# Reshaping a nanobody against a DUF3768 domain-containing protein

A tyrosine ends the chain of this DUF3768 domain-containing protein, placing an aromatic ring at one edge of a site that also includes strands, an acidic loop and part of a helix. The binder is a 115-residue nanobody. All structures and binding changes described here come from computation, and none has been measured.

Target sequence: MSQSSPNAMSQAERIARVAELNDALRRSIHSPGRNQIVMTAGVAALIGDVALFRGFRRRAEIIRIVRDYDSFTPDNDPVGEHDFGRFEFEDAILYWKIDYYDLELAYGSADAAKPEVTTRVLTILLADEY

Starting nanobody: EVQLVESGGGLVQTGDSLRLSCAASGSISRFSSMAWFRQAPGKQRELVARVRSNGSTTYADFAKVRFTISRDTAKQTVYLQMSSLRPEDTAVYYCAVFDGAHTYWGQGTQVTVSS

Numbering is sequential along each chain and follows no antibody scheme. Each variant is compared with the parent sequence, the best design up to that point.

## p.Phe98Gln

The binder's Phe98, in CDR3, rests against target Asn76 and Phe84. With glutamine in its place, predicted binding is improved, and the variant becomes the parent sequence.

Gln98 hydrogen-bonds to the backbone of target Asn76. Binder Asn54, Asp61 and Ala101 gain packing contacts, while some bonds from CDR3 to target Asp75 are lost. An amide probably suits this polar loop because it can pair with the backbone, which a phenyl ring cannot.

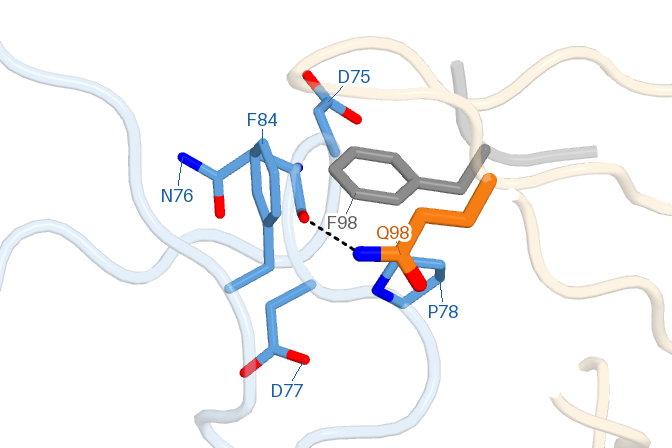
The p.Phe98Gln replacement near target Asp75, Asn76, Pro78 and Phe84, with the old side chain gray, the new one orange and target residues blue. The close-ups each come from a single predicted structure, whose polar contacts are dashed; only those that persist from model to model count as bonds in the text.

## p.Phe31Leu + p.Arg52His

In CDR1, Phe31 packs against target Lys97 and Tyr130, and its backbone hydrogen-bonds to Tyr130. In CDR2, Arg52 forms a salt bridge with target Glu81 and lies against Tyr100. Predicted binding is greatly improved, and both replacements are carried forward.

Leu31 keeps the Tyr130 contacts but leaves Lys97. His52 hydrogen-bonds to Glu81 and still meets Tyr100, while binder Arg50 now packs against Glu81. The smaller side chains may let the surfaces settle together, though their separate contributions are unknown.

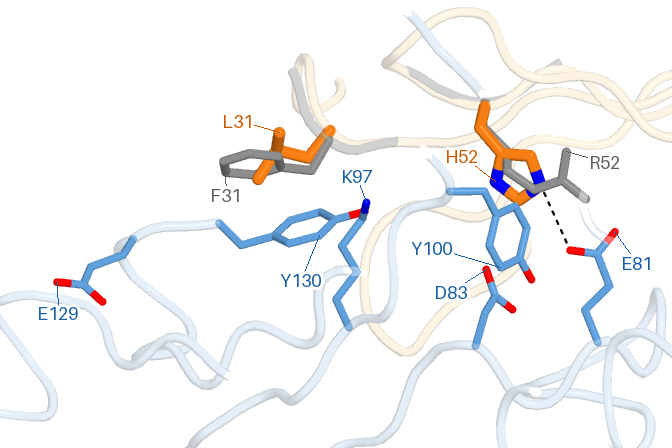
The p.Phe31Leu + p.Arg52His replacements with target Glu81, Lys97, Tyr100 and Tyr130.

## p.Ser32Leu + p.Ser56Phe

Ser32 in CDR1 only grazes target Tyr130, and Ser56 in CDR2 sits against target Gly108. By the model, this variant is less likely to bind.

Leu32 reaches target Phe84 and Tyr95, and Phe56 covers target Tyr100, Ser109 and Ala112. However, Tyr130 loses its packing with binder Ser29 and its bond to the Leu31 backbone. The added hydrophobic contact may come at the price of displacing CDR1.

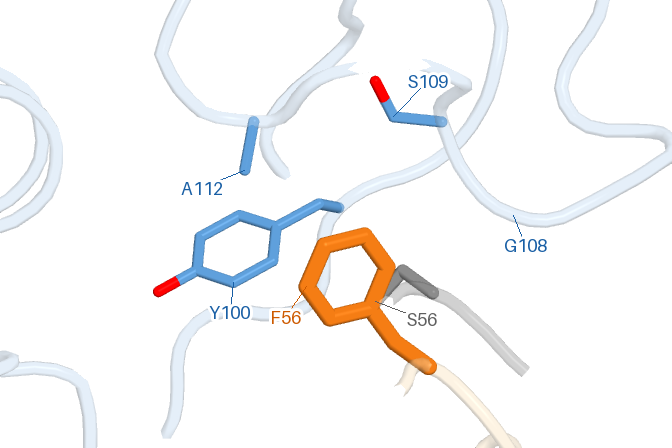
The p.Ser56Phe replacement beside target Tyr100, Gly108, Ser109 and Ala112.

## p.Tyr59Met + p.Asp99Phe

Both original residues make only glancing contact: Tyr59 in CDR2 with target Gln11 and Arg14, and Asp99 in CDR3 with target Tyr130. Predicted binding is sharply reduced.

The model finds no reliable arrangement for the complex, so there are no new contacts to interpret. This variant alone cannot show which replacement is responsible.

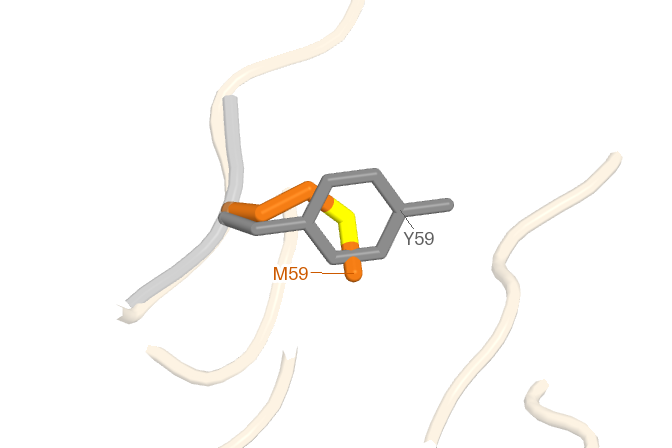
The p.Tyr59Met replacement, with no target residue near enough to be drawn.

## p.Asn54His + p.Gln98Trp

Asn54 in CDR2 hydrogen-bonds to the backbone of target Tyr100 and packs against Tyr101, while Gln98 bonds to the target's Asn76 backbone. The pair reduces predicted binding.

His54 keeps the backbone bond and adds one to target Asp99. Trp98 lies on target Pro78 and Val79 but gives up the Asn76 bond. Binder Leu31 shifts toward target Phe84, Tyr95 and Lys97, losing its backbone bond to Tyr130. The lost polar contacts plausibly outweigh the new ones.

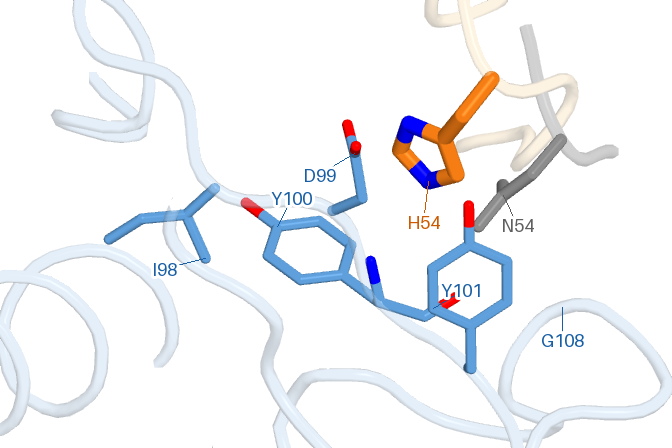
The p.Asn54His replacement among target Asp99, Tyr100, Tyr101 and Gly108.

## p.Asp99Phe

Here the binder's Asp99, which just brushes target Tyr130, is replaced alone. The variant is far less likely to bind, by the model.

Again no dependable complex emerges, so this replacement is enough to account for the earlier result with p.Tyr59Met. The sparse contacts of Asp99 do not explain the effect. It may support the shape of CDR3, or a bulky ring may not fit there.

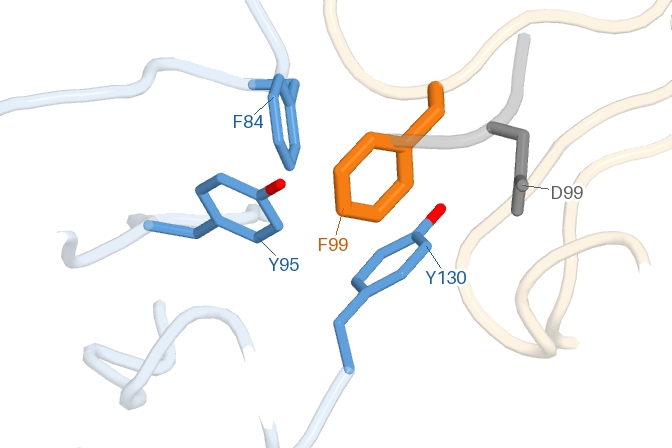
The p.Asp99Phe variant laid onto the parent's pose, with target Phe84, Tyr95 and Tyr130.

## p.Arg50Ile + p.His52Arg

Arg50 in CDR2 forms salt bridges with target Glu81 and Asp83 and packs against Val79 and Glu81. His52 contacts target Glu81 and Tyr100. Predicted binding falls steeply.

Ile50 scarcely reaches Val79. Arg52 bridges to Glu81 and keeps the Tyr100 contact, but binder Phe37 loses Val79 and Thr58 loses Glu81. Removing a positive charge from between acidic residues is a likely cause, although the change at 52 may contribute.

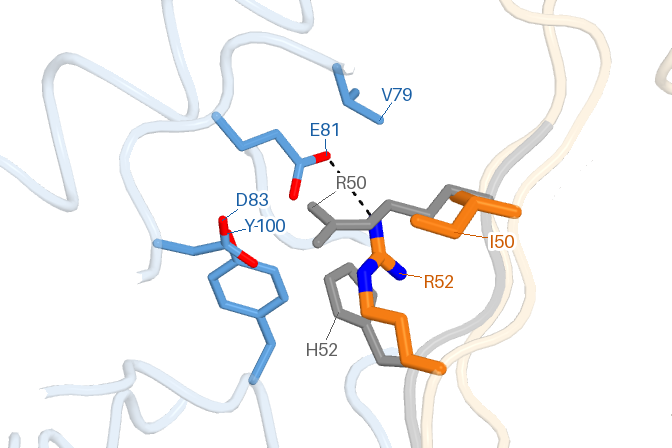
The p.Arg50Ile + p.His52Arg replacements facing target Val79, Glu81, Asp83 and Tyr100.

## p.Ser29Val + p.Ser56Leu

Ser29 in CDR1 lies against target Tyr130, and Ser56 against target Gly108. With both replaced, the model makes binding much less likely.

Val29 has no lasting contact, and Leu56 moves onto target Tyr100. Binder Leu31 loses its backbone bond to Tyr130, and Thr58 its bond to target Glu81. New contacts with target Tyr95, Lys97 and Leu125 suggest a shifted fit that fails to compensate.

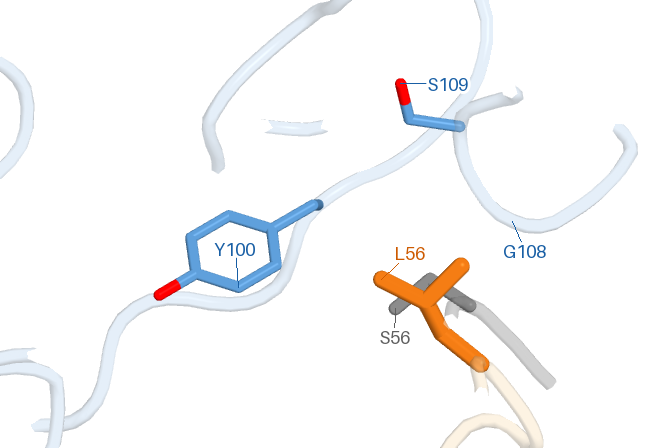
The p.Ser56Leu replacement with target Tyr100, Gly108 and Ser109.

## p.Asn54Asp

The binder's Asn54 contacts the backbone of target Tyr100 and the side of Tyr101. Aspartate has almost the same shape, yet predicted binding is greatly reduced.

Asp54 preserves those contacts but brings a negative charge close to target Asp99. Farther away, binder Phe37 and Trp105 lose their packing on target Val79 and Pro78. Because this replacement stands alone, charge repulsion is a reasonable explanation.

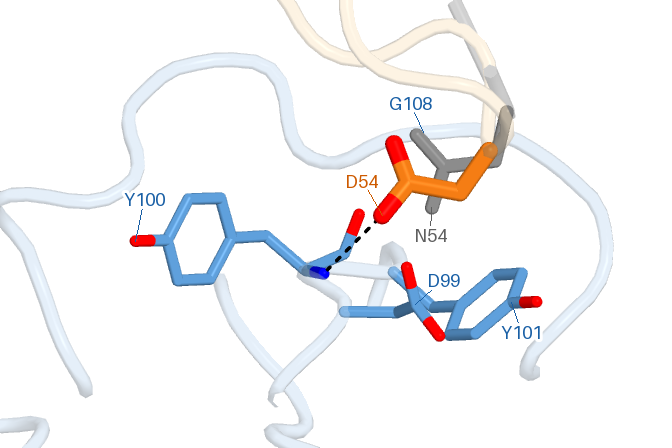
The p.Asn54Asp replacement next to target Asp99, Tyr100 and Tyr101.

## p.Ser53Thr

Ser53 in CDR2 lies at the fringe of target Lys97 and Asp99. Adding a methyl group causes a large reduction in predicted binding.

Thr53 makes no consistent target contact, and the contacts offer little explanation. A branched side chain may crowd this turn of the binder.

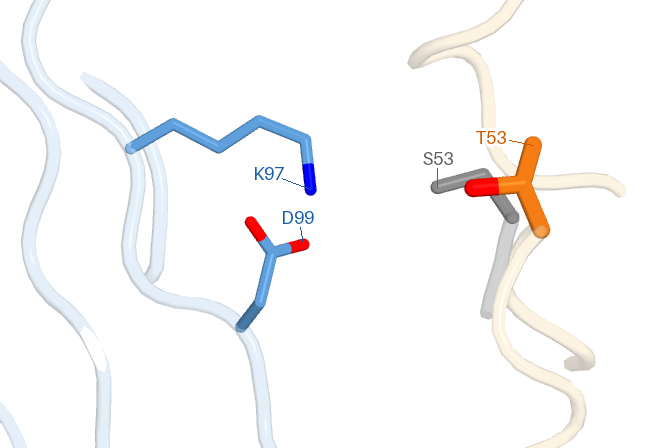
The p.Ser53Thr replacement near target Lys97 and Asp99.

## p.Thr58Leu + p.Ala101Pro

Thr58 in CDR2 hydrogen-bonds to target Glu81, and Ala101 in CDR3 touches target Arg86. The variant is more likely to bind, by the model, and becomes the parent sequence.

Leu58 trades the hydrogen bond for packing against Glu81 and Ile15 of the target helix. Pro101 fits against target Phe84, Arg86 and Tyr95. Both extend nonpolar contact, and proline may also stiffen CDR3, but neither can be credited alone.

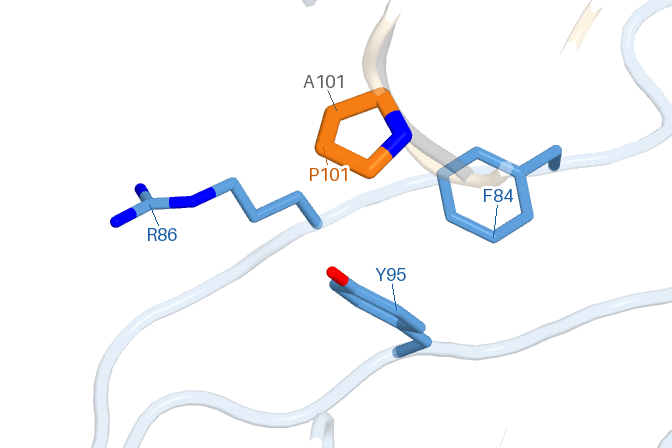
The p.Ala101Pro replacement against target Phe84, Arg86 and Tyr95.

## p.His52Arg + p.Asp99Gln

His52 bonds to target Glu81 and packs against Tyr100, while the binder's Asp99 remains marginal to target Tyr130. Predicted binding is reduced.

Arg52 forms salt bridges with target Glu81, Asp83 and Asp99, and Gln99 stays peripheral. Meanwhile, binder Arg50, Leu58 and Asp61 lose packing on target Val79, Ile15 and Gln11, respectively. The long arginine may disturb its neighbors, or the binder may miss its own Asp99. Extra salt bridges do not guarantee a better design.

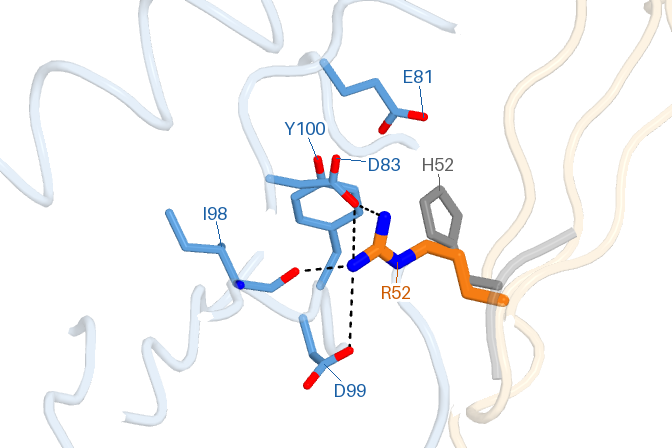
The p.His52Arg replacement with target Glu81, Asp83, Asp99 and Tyr100.

## p.His52Leu + p.Gln98Arg

These replacements remove the side chains that hydrogen-bond to target Glu81 and the Asn76 backbone. By the model, binding becomes far less likely.

No trustworthy complex is obtained. Leucine cannot bond to a carboxylate, and arginine may be too long for position 98, but either explanation is tentative.

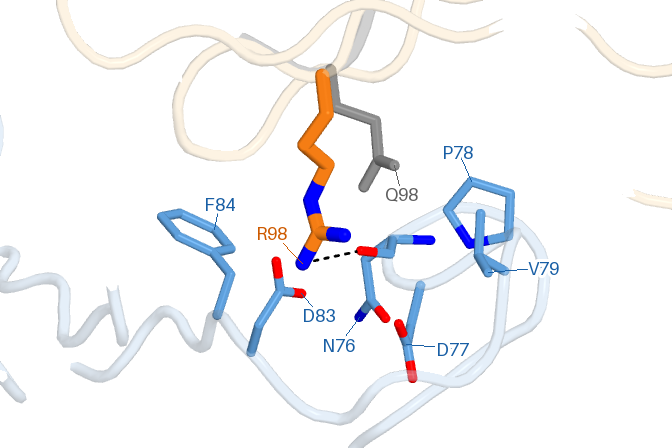
The p.Gln98Arg replacement near target Asn76, Asp77, Pro78 and Asp83.

## p.Leu31Ile + p.Leu58Thr

Leu31 holds target Tyr130 through packing and a backbone bond, and Leu58 rests on target Ile15 and Glu81. Predicted binding is strongly reduced.

Ile31 has no stable contact, and binder Ser29 also leaves Tyr130, although Arg30 now touches it. Thr58 regains the Glu81 bond but lacks the Ile15 contact, and binder Asp61 releases target Gln11. Both edges of the interface appear to loosen, with isoleucine's branching near the backbone a possible cause in CDR1.

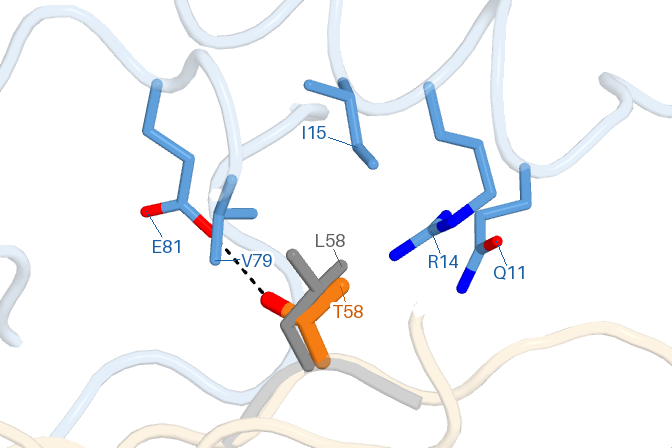
The p.Leu58Thr replacement with target Gln11, Ile15, Val79 and Glu81.

## p.Ser53Ala + p.Tyr59Lys

Ser53 skirts target Lys97 and Asp99, and Tyr59 now bonds to target Gln11 through its backbone. Predicted binding is essentially unchanged, so the parent sequence stays.

Ala53 makes no persistent contact. Lys59 only skims target Gln11 and Arg14, while the backbone of binder Leu47 picks up a bond to Gln11. Set beside the threonine result, this suggests that small size matters more than a hydroxyl at position 53.

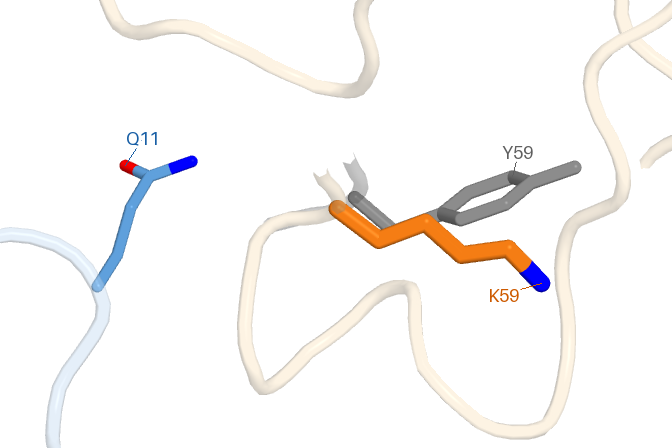
The p.Tyr59Lys replacement beside target Gln11.

## p.Asn54Ser + p.Ser56Tyr

Asn54 contacts target Tyr100 and Tyr101, and Ser56 contacts target Gly108. The variant is about as likely to bind as the parent sequence, by the model, and is not carried forward.

Ser54 keeps the Tyr101 packing and forms a backbone bond with Gly108. Tyr56 spreads across target Tyr100, Ser109, Asp111 and Ala112, bonding to the Ala112 backbone. These gains may merely offset the lost bond to Tyr100.

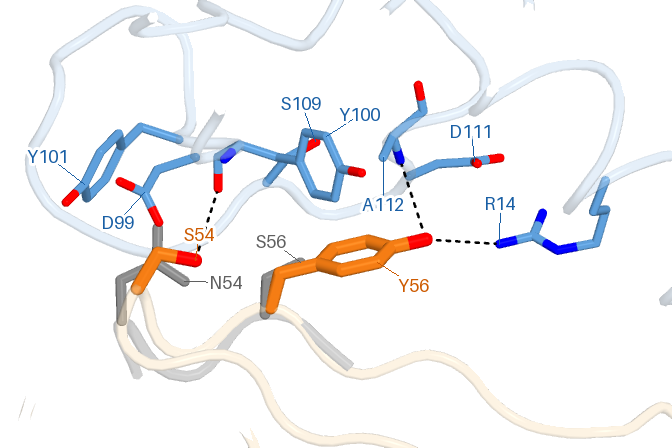
The p.Asn54Ser + p.Ser56Tyr replacements with target Tyr100, Tyr101, Ser109, Asp111 and Ala112.

## The resulting design

The best design carries p.Phe31Leu + p.Arg52His + p.Thr58Leu + p.Phe98Gln + p.Ala101Pro. Its predicted binding is greatly improved over the start, and its interface is modelled with confidence.

Final nanobody: EVQLVESGGGLVQTGDSLRLSCAASGSISRLSSMAWFRQAPGKQRELVARVHSNGSTLYADFAKVRFTISRDTAKQTVYLQMSSLRPEDTAVYYCAVQDGPHTYWGQGTQVTVSS

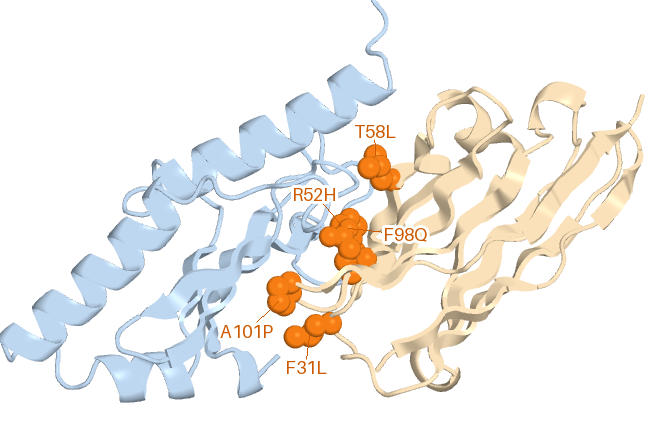
The final complex, with the target pale blue, the binder pale orange and side chains that differ from the start shown as orange spheres.

## What this target asks of a binder

The predictions favor a polar center. Binder Arg50 supplies positive charge to target Glu81 and Asp83, His52 offers a compact hydrogen-bonding partner for Glu81, and Gln98 pairs with the Asn76 backbone.

Around that center, they favor modest nonpolar side chains: binder Leu58 against target Ile15, and Pro101 against target Phe84, Arg86 and Tyr95. Framework residues Phe37, Leu47 and Trp105 cover target Pro78 and Val79. At the target's terminal Tyr130, the favored arrangement is binder Ser29 with Leu31, whose backbone bond is lost in several poorer variants.

Position 53 appears to need a small, unbranched side chain, and position 54 a neutral polar one. The clearest replacements to avoid, each tested alone, are threonine at 53, aspartate at 54 and phenylalanine at 99. Larger residues at 56 add contacts, but no variant carrying one improves predicted binding.